# Substitutions in a nanobody against the Pescadillo BRCT domain

The starting design was a nanobody (VHH) that sat with its CDR2 and CDR3 loops against a mostly helical face of its target, the BRCT domain of the Pescadillo homolog from Nematostella vectensis. Nothing was measured at the bench: the structures and all effects on binding were predicted by a model.

Target sequence: RLKNLFSECKVFLSREVPRETLVFMIRSFGGQVSWDVSTAIGATFAETDESITHQIVDRPSQGHQFLSRYYIQPQWVADSINQGKLLPVEEYFP

Starting nanobody: EVQLVESGGRLVRTGGSLRLSCAASGRSVSDYNIGWFRQAPGKEREVVAAINSINGYSWHADFVKGRFTISRDNAKNTVYLQMNSLKPEDTAVYYCAAVRDWYYFLIGYLYWGQGTQVTVSS

A model of the two together, with the target as the first chain:
């Protein structure tokens, strides 16, 4: 069902992405989402959490990358909702 | 094409309550993802609360959680924002906005209302 679209996703938002919009989208469809606590209240897990499955970025990496997650552009979230399924991540790499 | 008109913004004291209305015409409000946004002077527009057309779930930004509640009345074709425990930092122009496509929601290409001013005095 669409309400569980992101139920297997634990998403970390990088600083430069539209945080509140993405939080609405991800949580609306069953996903977990957090951000760096220094940027806003309400963070529930840190960037160092190795269970993160996806990290939303709008440009190529600015530092080290965690190998346990995909680094993808925000459009992946929107397009997956529009199509009702998790789209392949390869077209959304920064 | 959906058209949106906000109303209900006014001056209130800290700790007060206010209900904003977003009346839709042209199309049914239930066909759209509807959000309330606000913009304070010198700041970017930020989403405050939203309701999802597909599953009807409502969401509230953490900075208003427990104080603001979005709701939808399909019979009146209207979305509401109930605002309680208001603080001076809630002072802003409040807009409602609608969209079906989630990419357009992401990039801010929405059908916008004209805005309604909320001012919270100390």
């Amino acid at each position: 069902r669409l309400k569980n679209l992101f139920s297997e996703c634990k998403v970390f938002l990088s600083r430069e992405v539209p945080r509140e919009t993405l939080v609405f989208m991800i949580r609306s469809f069953g996903g977990q989402v957090s951000w760096d606590v220094s940027t806003a209240i309400g963070a529930t897990f840190a960037e160092t959490d190795e269970s993160i499955t996806h990290q939303i970025v709008d440009r190529p990496s600015q530092g080290h990358q965690f190998l346990s997650r995909y680094y993808i552009q925000p459009q992946w979230v929107a397009d997956s909702i529009n199509q009702g399924k998790l789209l392949p991540v390869e077209e959304y790499f920064p | 094409e959906v058209q949106l008109v906000e109303s209900g913004g006014r001056l209130v004291r800290t700790g007060g309550s206010l209900r904003l209305s977003c009346a839709a015409s042209g199309r049914s409000v239930s066909d759209y993802n509807i959000g309330w946004f606000r913009q304070a002077p010198g700041k970017e527009r930020e989403v405050v609360a939203a309701i999802n057309s597909i599953n009807g779930y409502s969401w509230h930004a953490d900075f208003v959680k427990g104080r603001f509640t979005i709701s939808r009345d399909n019979a009146k074709n209207t979305v509401y924002l109930q605002m309680n425990s208001l603080k001076p930092e809630d002072t802003a122009v409040y807009y409602c906005a609608a969209v079906r496509d989630w990419y357009y929601f992401l990039i801010g290409y929405l059908y916008w209302g004209q805005g309604t001013q909320v001012t919270v005095s100390s």

Residues are numbered sequentially along each chain, not by an antibody scheme, and every substitution was in the nanobody.

In CDR3, Trp102, Phe105 and Leu106 lay on a largely hydrophobic surface around target Met25, while Asp101 hydrogen-bonded to target Asn82 and Tyr103 rested on target Gln75. From CDR2, Ala50 and Trp59 met target Phe24, Asn52 and Ile54 touched target Phe29, and Asn55 hydrogen-bonded to the backbone of target Ser28. Framework residues Val47 and Asp62 reached target Glu20 and Ile41, respectively. Each candidate was made from, and compared with, the baseline, meaning the best design up to that point.

## Trp102Leu

Trp102Leu was predicted to weaken binding. The tryptophan had spanned target Phe24, Met25, Phe29, Ala78, Ile81 and Asn82, with its backbone hydrogen-bonded to that asparagine. The leucine variant could not be placed reliably, probably because leucine, though hydrophobic, is too small to bridge this surface.

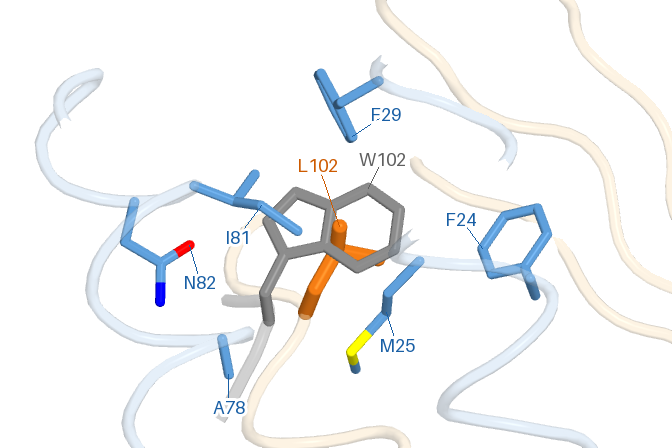
Trp102Leu, with the old side chain in gray, the new one in orange, and target Phe24, Met25, Phe29, Ala78, Ile81 and Asn82 in blue. The close-ups each come from a single predicted structure, whose polar contacts are dashed; the text follows the consensus of the predictions, so the two can differ.

## Asp101Thr

With Asp101Thr, predicted binding weakened sharply. The aspartate had hydrogen-bonded to target Asn82, and without it no dependable binding mode emerged. Threonine can form hydrogen bonds too, but its shorter, branched side chain may be a poor stand-in for a carboxylate.

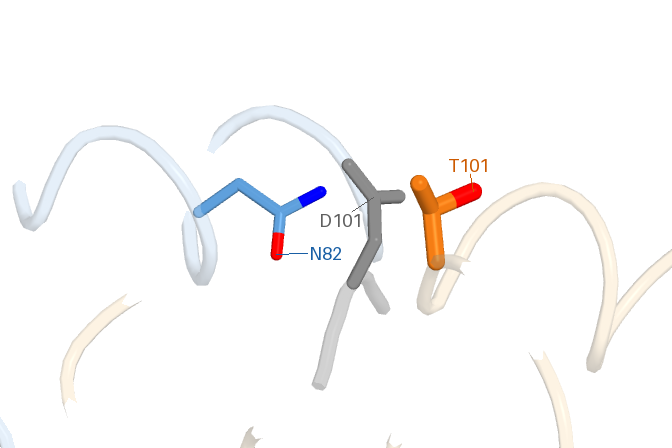
Asp101Thr beside target Asn82.

## Asn52His + Asp101Lys

Asn52His + Asp101Lys was predicted to weaken binding greatly. Asn52 had touched target Phe29 and Asp101 had bonded to target Asn82, but the new complex was too uncertain to read. Either the added bulk at 52 or the reversed charge at 101 could have been responsible.

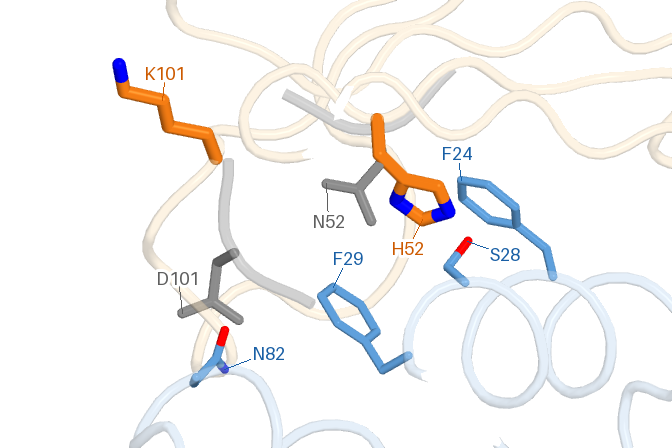
Asn52His + Asp101Lys superimposed on the earlier pose, with target Phe24, Ser28, Phe29 and Asn82.

## Trp102Val

Trp102Val severely weakened predicted binding. Where the indole had linked the target's Phe24 and Ile81 regions, valine gave no trustworthy placement. As with leucine, a small aliphatic group probably covered too little of the patch.

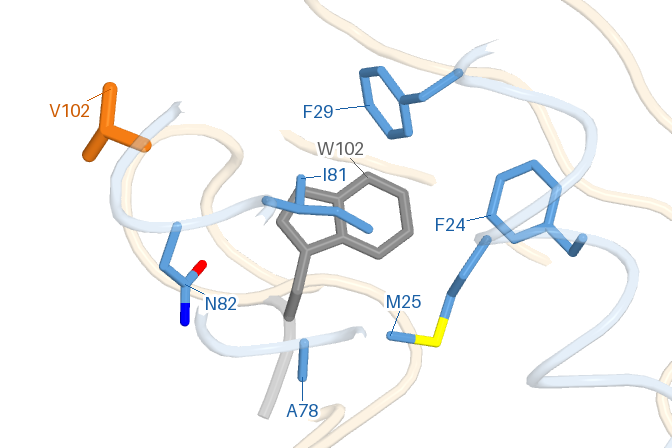
Trp102Val laid onto the earlier pose, among target Phe24, Met25, Phe29, Ala78, Ile81 and Asn82.

## Val99Ala + Trp102Leu

The candidate carrying Val99Ala + Trp102Leu was predicted to bind far more weakly. Val99 had made no lasting target contact, unlike the extensively packed Trp102, and the variant's orientation was uncertain. The drop exceeded that of Trp102Leu alone, hinting that Val99 might help support CDR3.

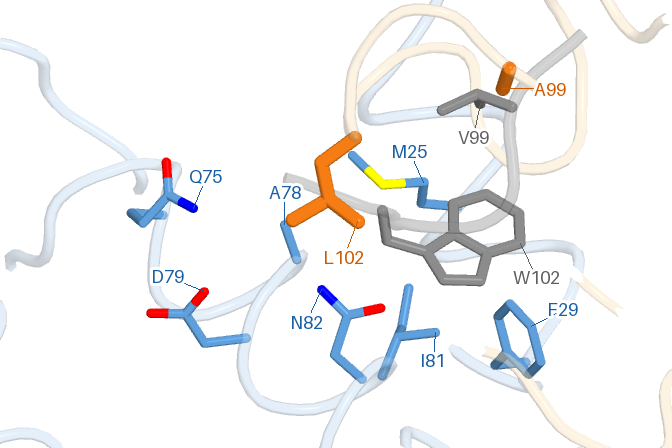
Val99Ala + Trp102Leu near target Met25, Phe29, Ala78, Ile81 and Asn82.

## Ile54Leu + Tyr57Phe

Ile54Leu + Tyr57Phe left predicted binding essentially unchanged and was not kept. Leu54 still met target Leu2 but no longer target Phe29. Phe57 lay against target Arg27 and Ser28, where tyrosine had only grazed the serine, and elsewhere Leu106 lost target Met25. These gains and losses may have cancelled.

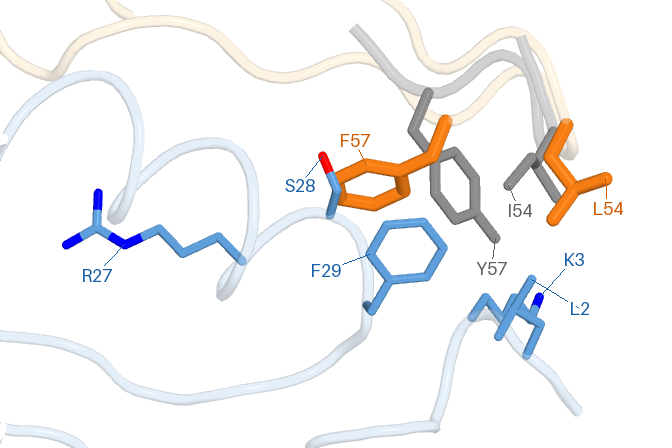
Ile54Leu + Tyr57Phe with target Leu2, Lys3, Arg27, Ser28 and Phe29.

## Phe105Trp

Phe105Trp was predicted to strengthen binding greatly, and this candidate became the baseline. Phenylalanine had contacted target Thr21, Phe24 and Met25. Tryptophan kept the latter pair in this model, and the nanobody's Tyr57 gained contact with target Phe24. Position 105 acquired no new partner, so the likeliest explanation is that the broader ring covered the same hydrophobic surface more fully.

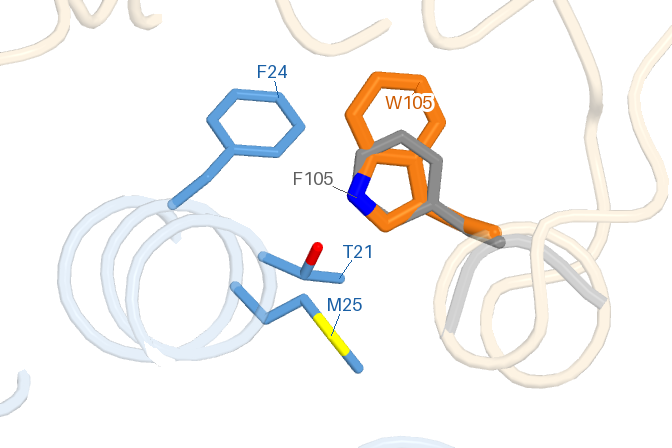
Phe105Trp against target Thr21, Phe24 and Met25.

## Asn52Phe

Asn52Phe weakened computed binding by a wide margin. In the new baseline, Asn52 leaned on target Phe24 and hydrogen-bonded to target Ser28. Phenylalanine cannot make that bond and may have crowded the site, although no reliable structure emerged to confirm this.

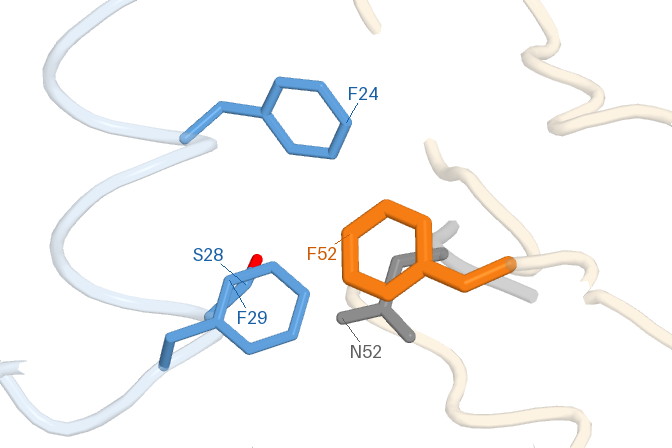
Asn52Phe beside target Phe24, Ser28 and Phe29.

## Ala50Leu

Much weaker binding was predicted for Ala50Leu. Alanine and leucine both touched target Phe24, so the contacts alone did not explain the loss. There may have been room for little more than a methyl group against that ring.

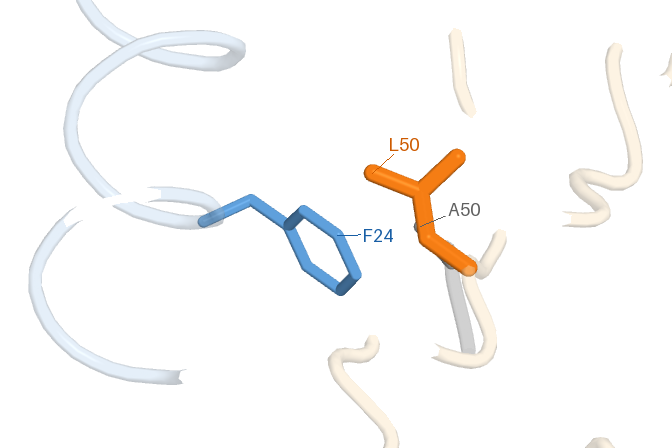
Ala50Leu next to target Phe24.

## Asn52Ser + Tyr103Phe

Together, Asn52Ser + Tyr103Phe were predicted to weaken binding markedly. Ser52 merely brushed target Phe24, Ser28 and Phe29 and lacked the hydrogen bond to Ser28, perhaps being too short. Phe103 kept target Gln75 but lost the tyrosine's contact with target Ala78. Both sites gave something up, so neither could be singled out.

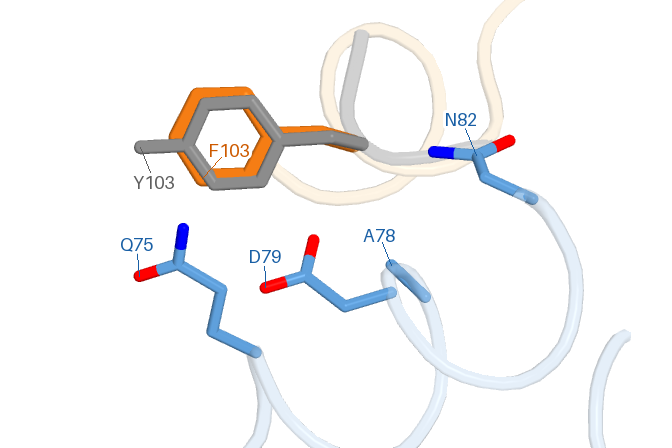
The Tyr103Phe substitution with target Gln75, Ala78, Asp79 and Asn82.

## Trp102Leu on the Trp105 baseline

Made with Trp105 in place, Trp102Leu was predicted to weaken binding drastically. The baseline's Trp102 still stretched from target Phe24 to Asn82, and leucine again left the complex poorly defined. The nearby tryptophan at 105 apparently could not compensate.

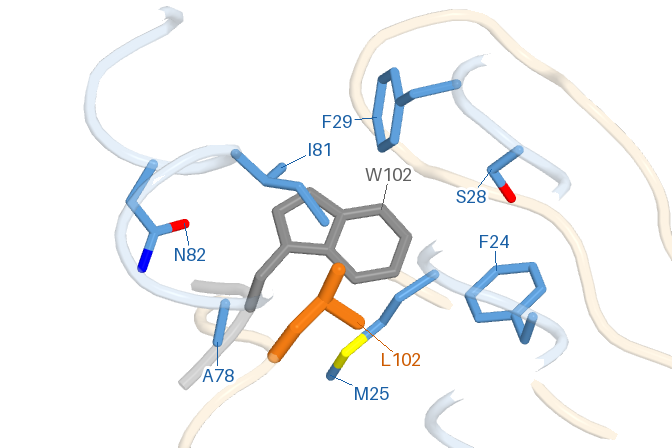
Trp102Leu among target Phe24, Met25, Ser28, Phe29, Ala78, Ile81 and Asn82.

## Trp102Leu + Leu106Phe

Predicted binding weakened steeply with Trp102Leu + Leu106Phe. Leu106 had nestled against target Leu22, Met25, Pro74 and Ala78, adjoining the patch under Trp102. The variant had no well-defined placement. A ring at 106 did not make up for the missing indole, though its own effect remained unknown.

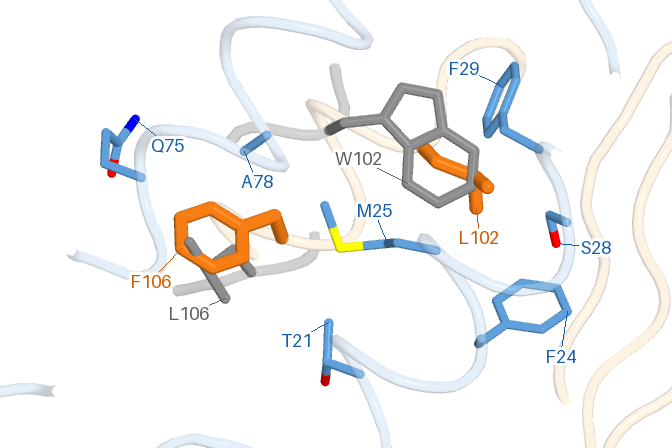
Trp102Leu + Leu106Phe near target Thr21, Phe24, Met25, Phe29, Gln75 and Ala78.

## Asp101His

Asp101His was expected to weaken binding greatly. It removed the carboxylate that had bonded to target Asn82, and the nanobody could no longer be positioned with confidence. Taken with the threonine result, this suggested that polarity was not enough and that aspartate's geometry or charge mattered.

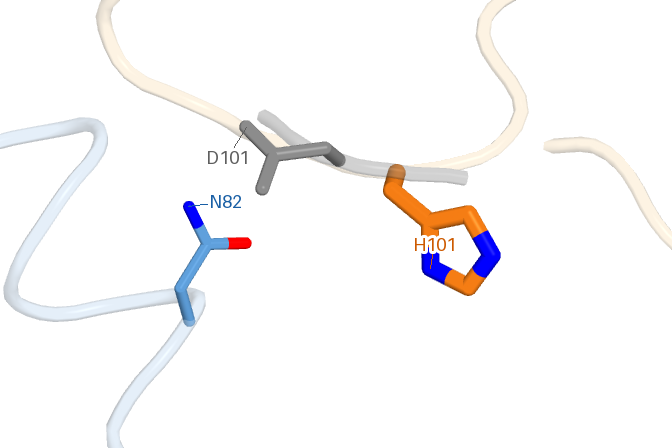
Asp101His beside target Asn82.

## Tyr57Ala + Trp59Asn

For Tyr57Ala + Trp59Asn, the prediction was much weaker binding. Tyr57 had covered target Phe24, Arg27 and Ser28, and Trp59 had covered target Glu20, Val23 and Phe24. Ala57 made no persistent contact, and Asn59 reached only target Ser28.

The nanobody also shifted. Its Asn52 lost target Phe24 and Ser28, and its Ile54 lost target Phe29. In the framework, Val47 gained target Phe24 and Asp62 formed a salt bridge with target Arg27, but Glu46 approached the like-charged target Glu20. The aromatic pair had probably helped hold CDR2 in register.

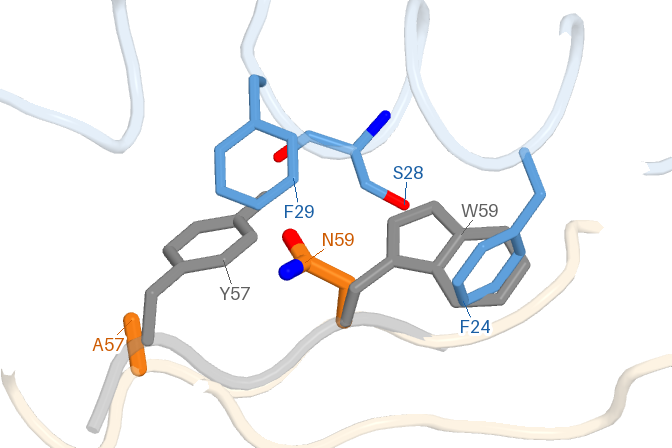
Tyr57Ala + Trp59Asn, with the old binder laid onto the new pose, near target Phe24, Ser28 and Phe29.

## Tyr57Phe + Ser58Ala

Tyr57Phe + Ser58Ala was predicted to strengthen binding, and both substitutions joined Trp105 in the baseline. Phe57 retained target Arg27 and Ser28 while giving up target Phe24, and neither residue at 58 steadily touched the target. The contacts therefore did not explain the gain. Shedding the hydroxyls may have eased burial or adjusted the loop, but neither substitution was tested alone.

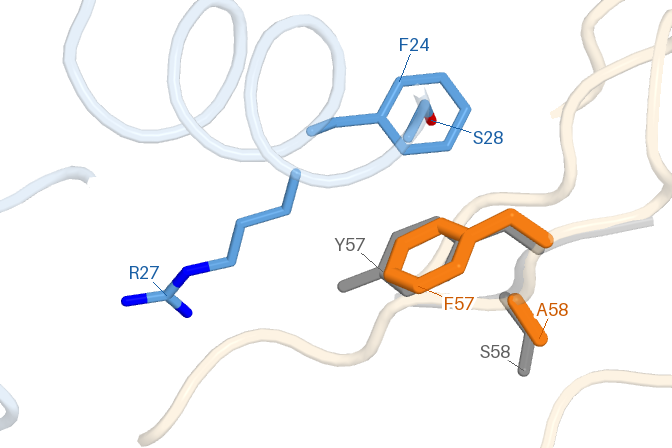
Tyr57Phe + Ser58Ala with target Phe24, Arg27 and Ser28.

## Trp102Met + Tyr103Arg

Trp102Met + Tyr103Arg greatly weakened modelled binding. Met102 held target Phe24 and Met25 but lost target Phe29, Ala78, Ile81 and Asn82, along with the backbone hydrogen bond. Arg103 exchanged target Gln75 for target Ala78 and Asp79, forming a salt bridge with the aspartate.

Elsewhere, Asn52 gained packing against target Ser28 and Phe29, Trp105 gained a hydrogen bond to target Thr21 but lost target Met25, and Leu106 lost target Ala78. The new polar interactions seemingly could not repay the lost hydrophobic packing.

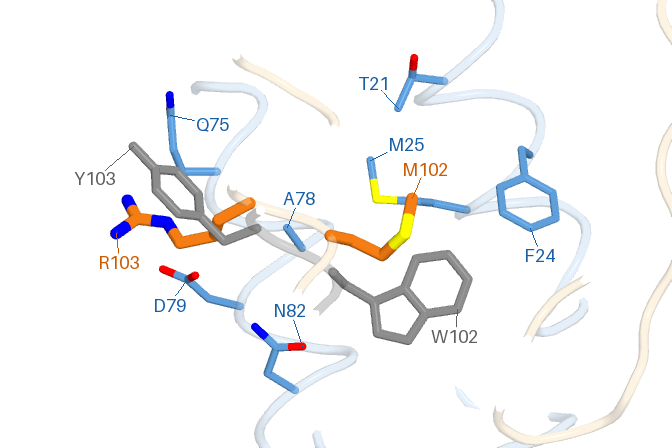
Trp102Met + Tyr103Arg among target Phe24, Met25, Gln75, Ala78, Asp79 and Asn82.

## Phe57Gln

Phe57Gln was predicted to weaken binding sharply. Glutamine kept target Ser28 but lost target Arg27, and the hydrogen bonds from the nanobody's Asn52 and Asn55 to that serine disappeared. The rigid phenyl ring may have steadied its neighbours in a way that a flexible polar chain could not.

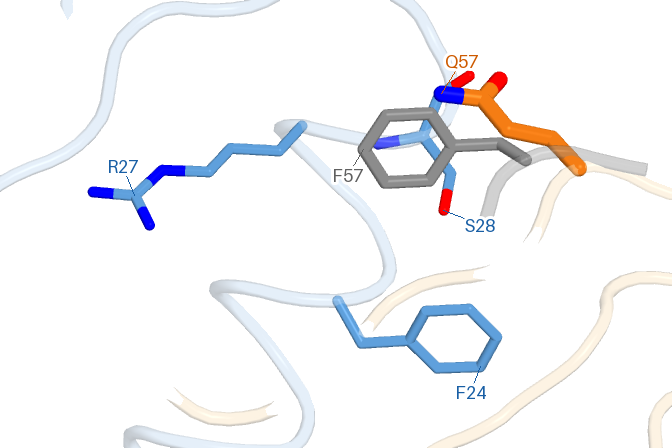
Phe57Gln beside target Phe24, Arg27 and Ser28.

## Phe57Trp

With Phe57Trp, binding was predicted to be far weaker. Tryptophan preserved the contacts with target Arg27 and Ser28 and added target Phe24, so no missing contact accounted for the result. The larger ring may have fitted awkwardly despite touching more of the target.

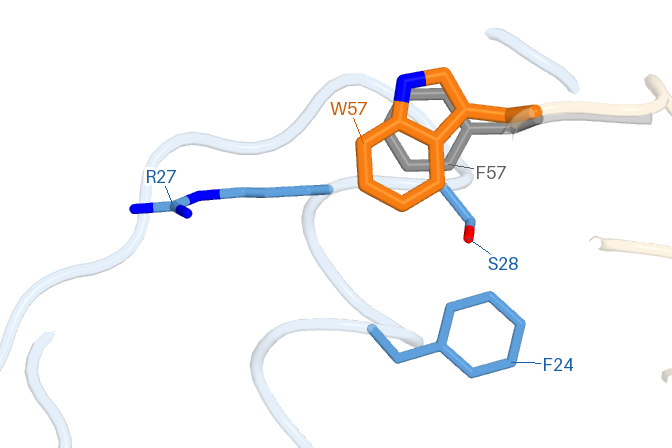
Phe57Trp against target Phe24, Arg27 and Ser28.

## Asp101His + Tyr103Gln

Asp101His + Tyr103Gln was predicted to weaken binding severely. Asp101 had bonded to target Asn82 and Tyr103 had rested on target Gln75, whereas the variant's position was unresolved. Asp101His alone had been very costly on the previous baseline, so little could be inferred about Gln103.

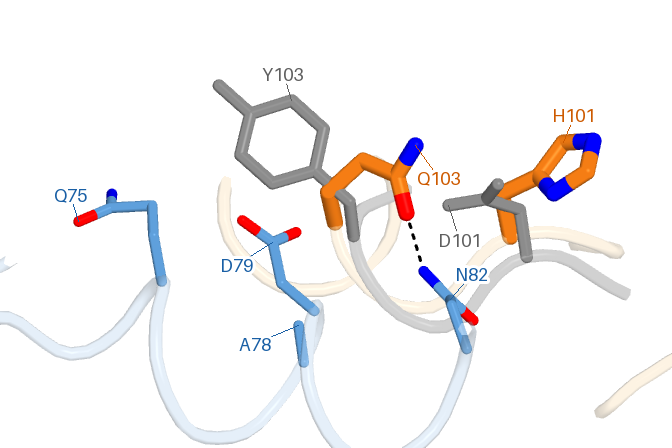
Asp101His + Tyr103Gln with target Gln75, Ala78, Asp79 and Asn82.

## Phe105Trp + Tyr57Phe + Ser58Ala

The best design overall carried Phe105Trp + Tyr57Phe + Ser58Ala. It was predicted to bind far more strongly than the starting nanobody, with a confidently modelled interface in which Trp105 touched target Thr21 as well as Phe24 and Met25.

Final nanobody: EVQLVESGGRLVRTGGSLRLSCAASGRSVSDYNIGWFRQAPGKEREVVAAINSINGFAWHADFVKGRFTISRDNAKNTVYLQMNSLKPEDTAVYYCAAVRDWYYWLIGYLYWGQGTQVTVSS

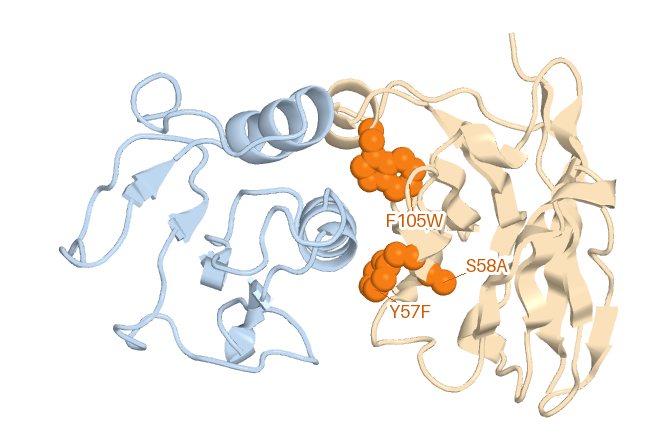
The whole final complex, with the target in pale blue, the nanobody in pale orange and the side chains changed from the start as orange spheres.

## What this target wants from a binder

The predictions favored broad aromatic cover of the hydrophobic surface formed by target Phe24, Met25, Phe29, Ala78 and Ile81. In CDR3 that meant tryptophan at both 102 and 105, with Leu106 alongside and aspartate at 101 to hydrogen-bond to target Asn82.

In CDR2 they favored closely matched sizes: alanine at 50 against target Phe24, asparagine at 52 to bond to target Ser28, and a six-membered aromatic ring at 57 over target Arg27 and Ser28, best as phenylalanine paired with Ala58. Trp59, Tyr103 and Leu106 were only ever changed alongside other residues, so the case for each is less direct.

The predictions disfavored smaller side chains at 102, replacement of Asp101, extra bulk at 50 or 52, glutamine or tryptophan at 57, and removal of the rings at 57 and 59 together. A new salt bridge did not rescue either candidate that gained one while giving up aromatic packing.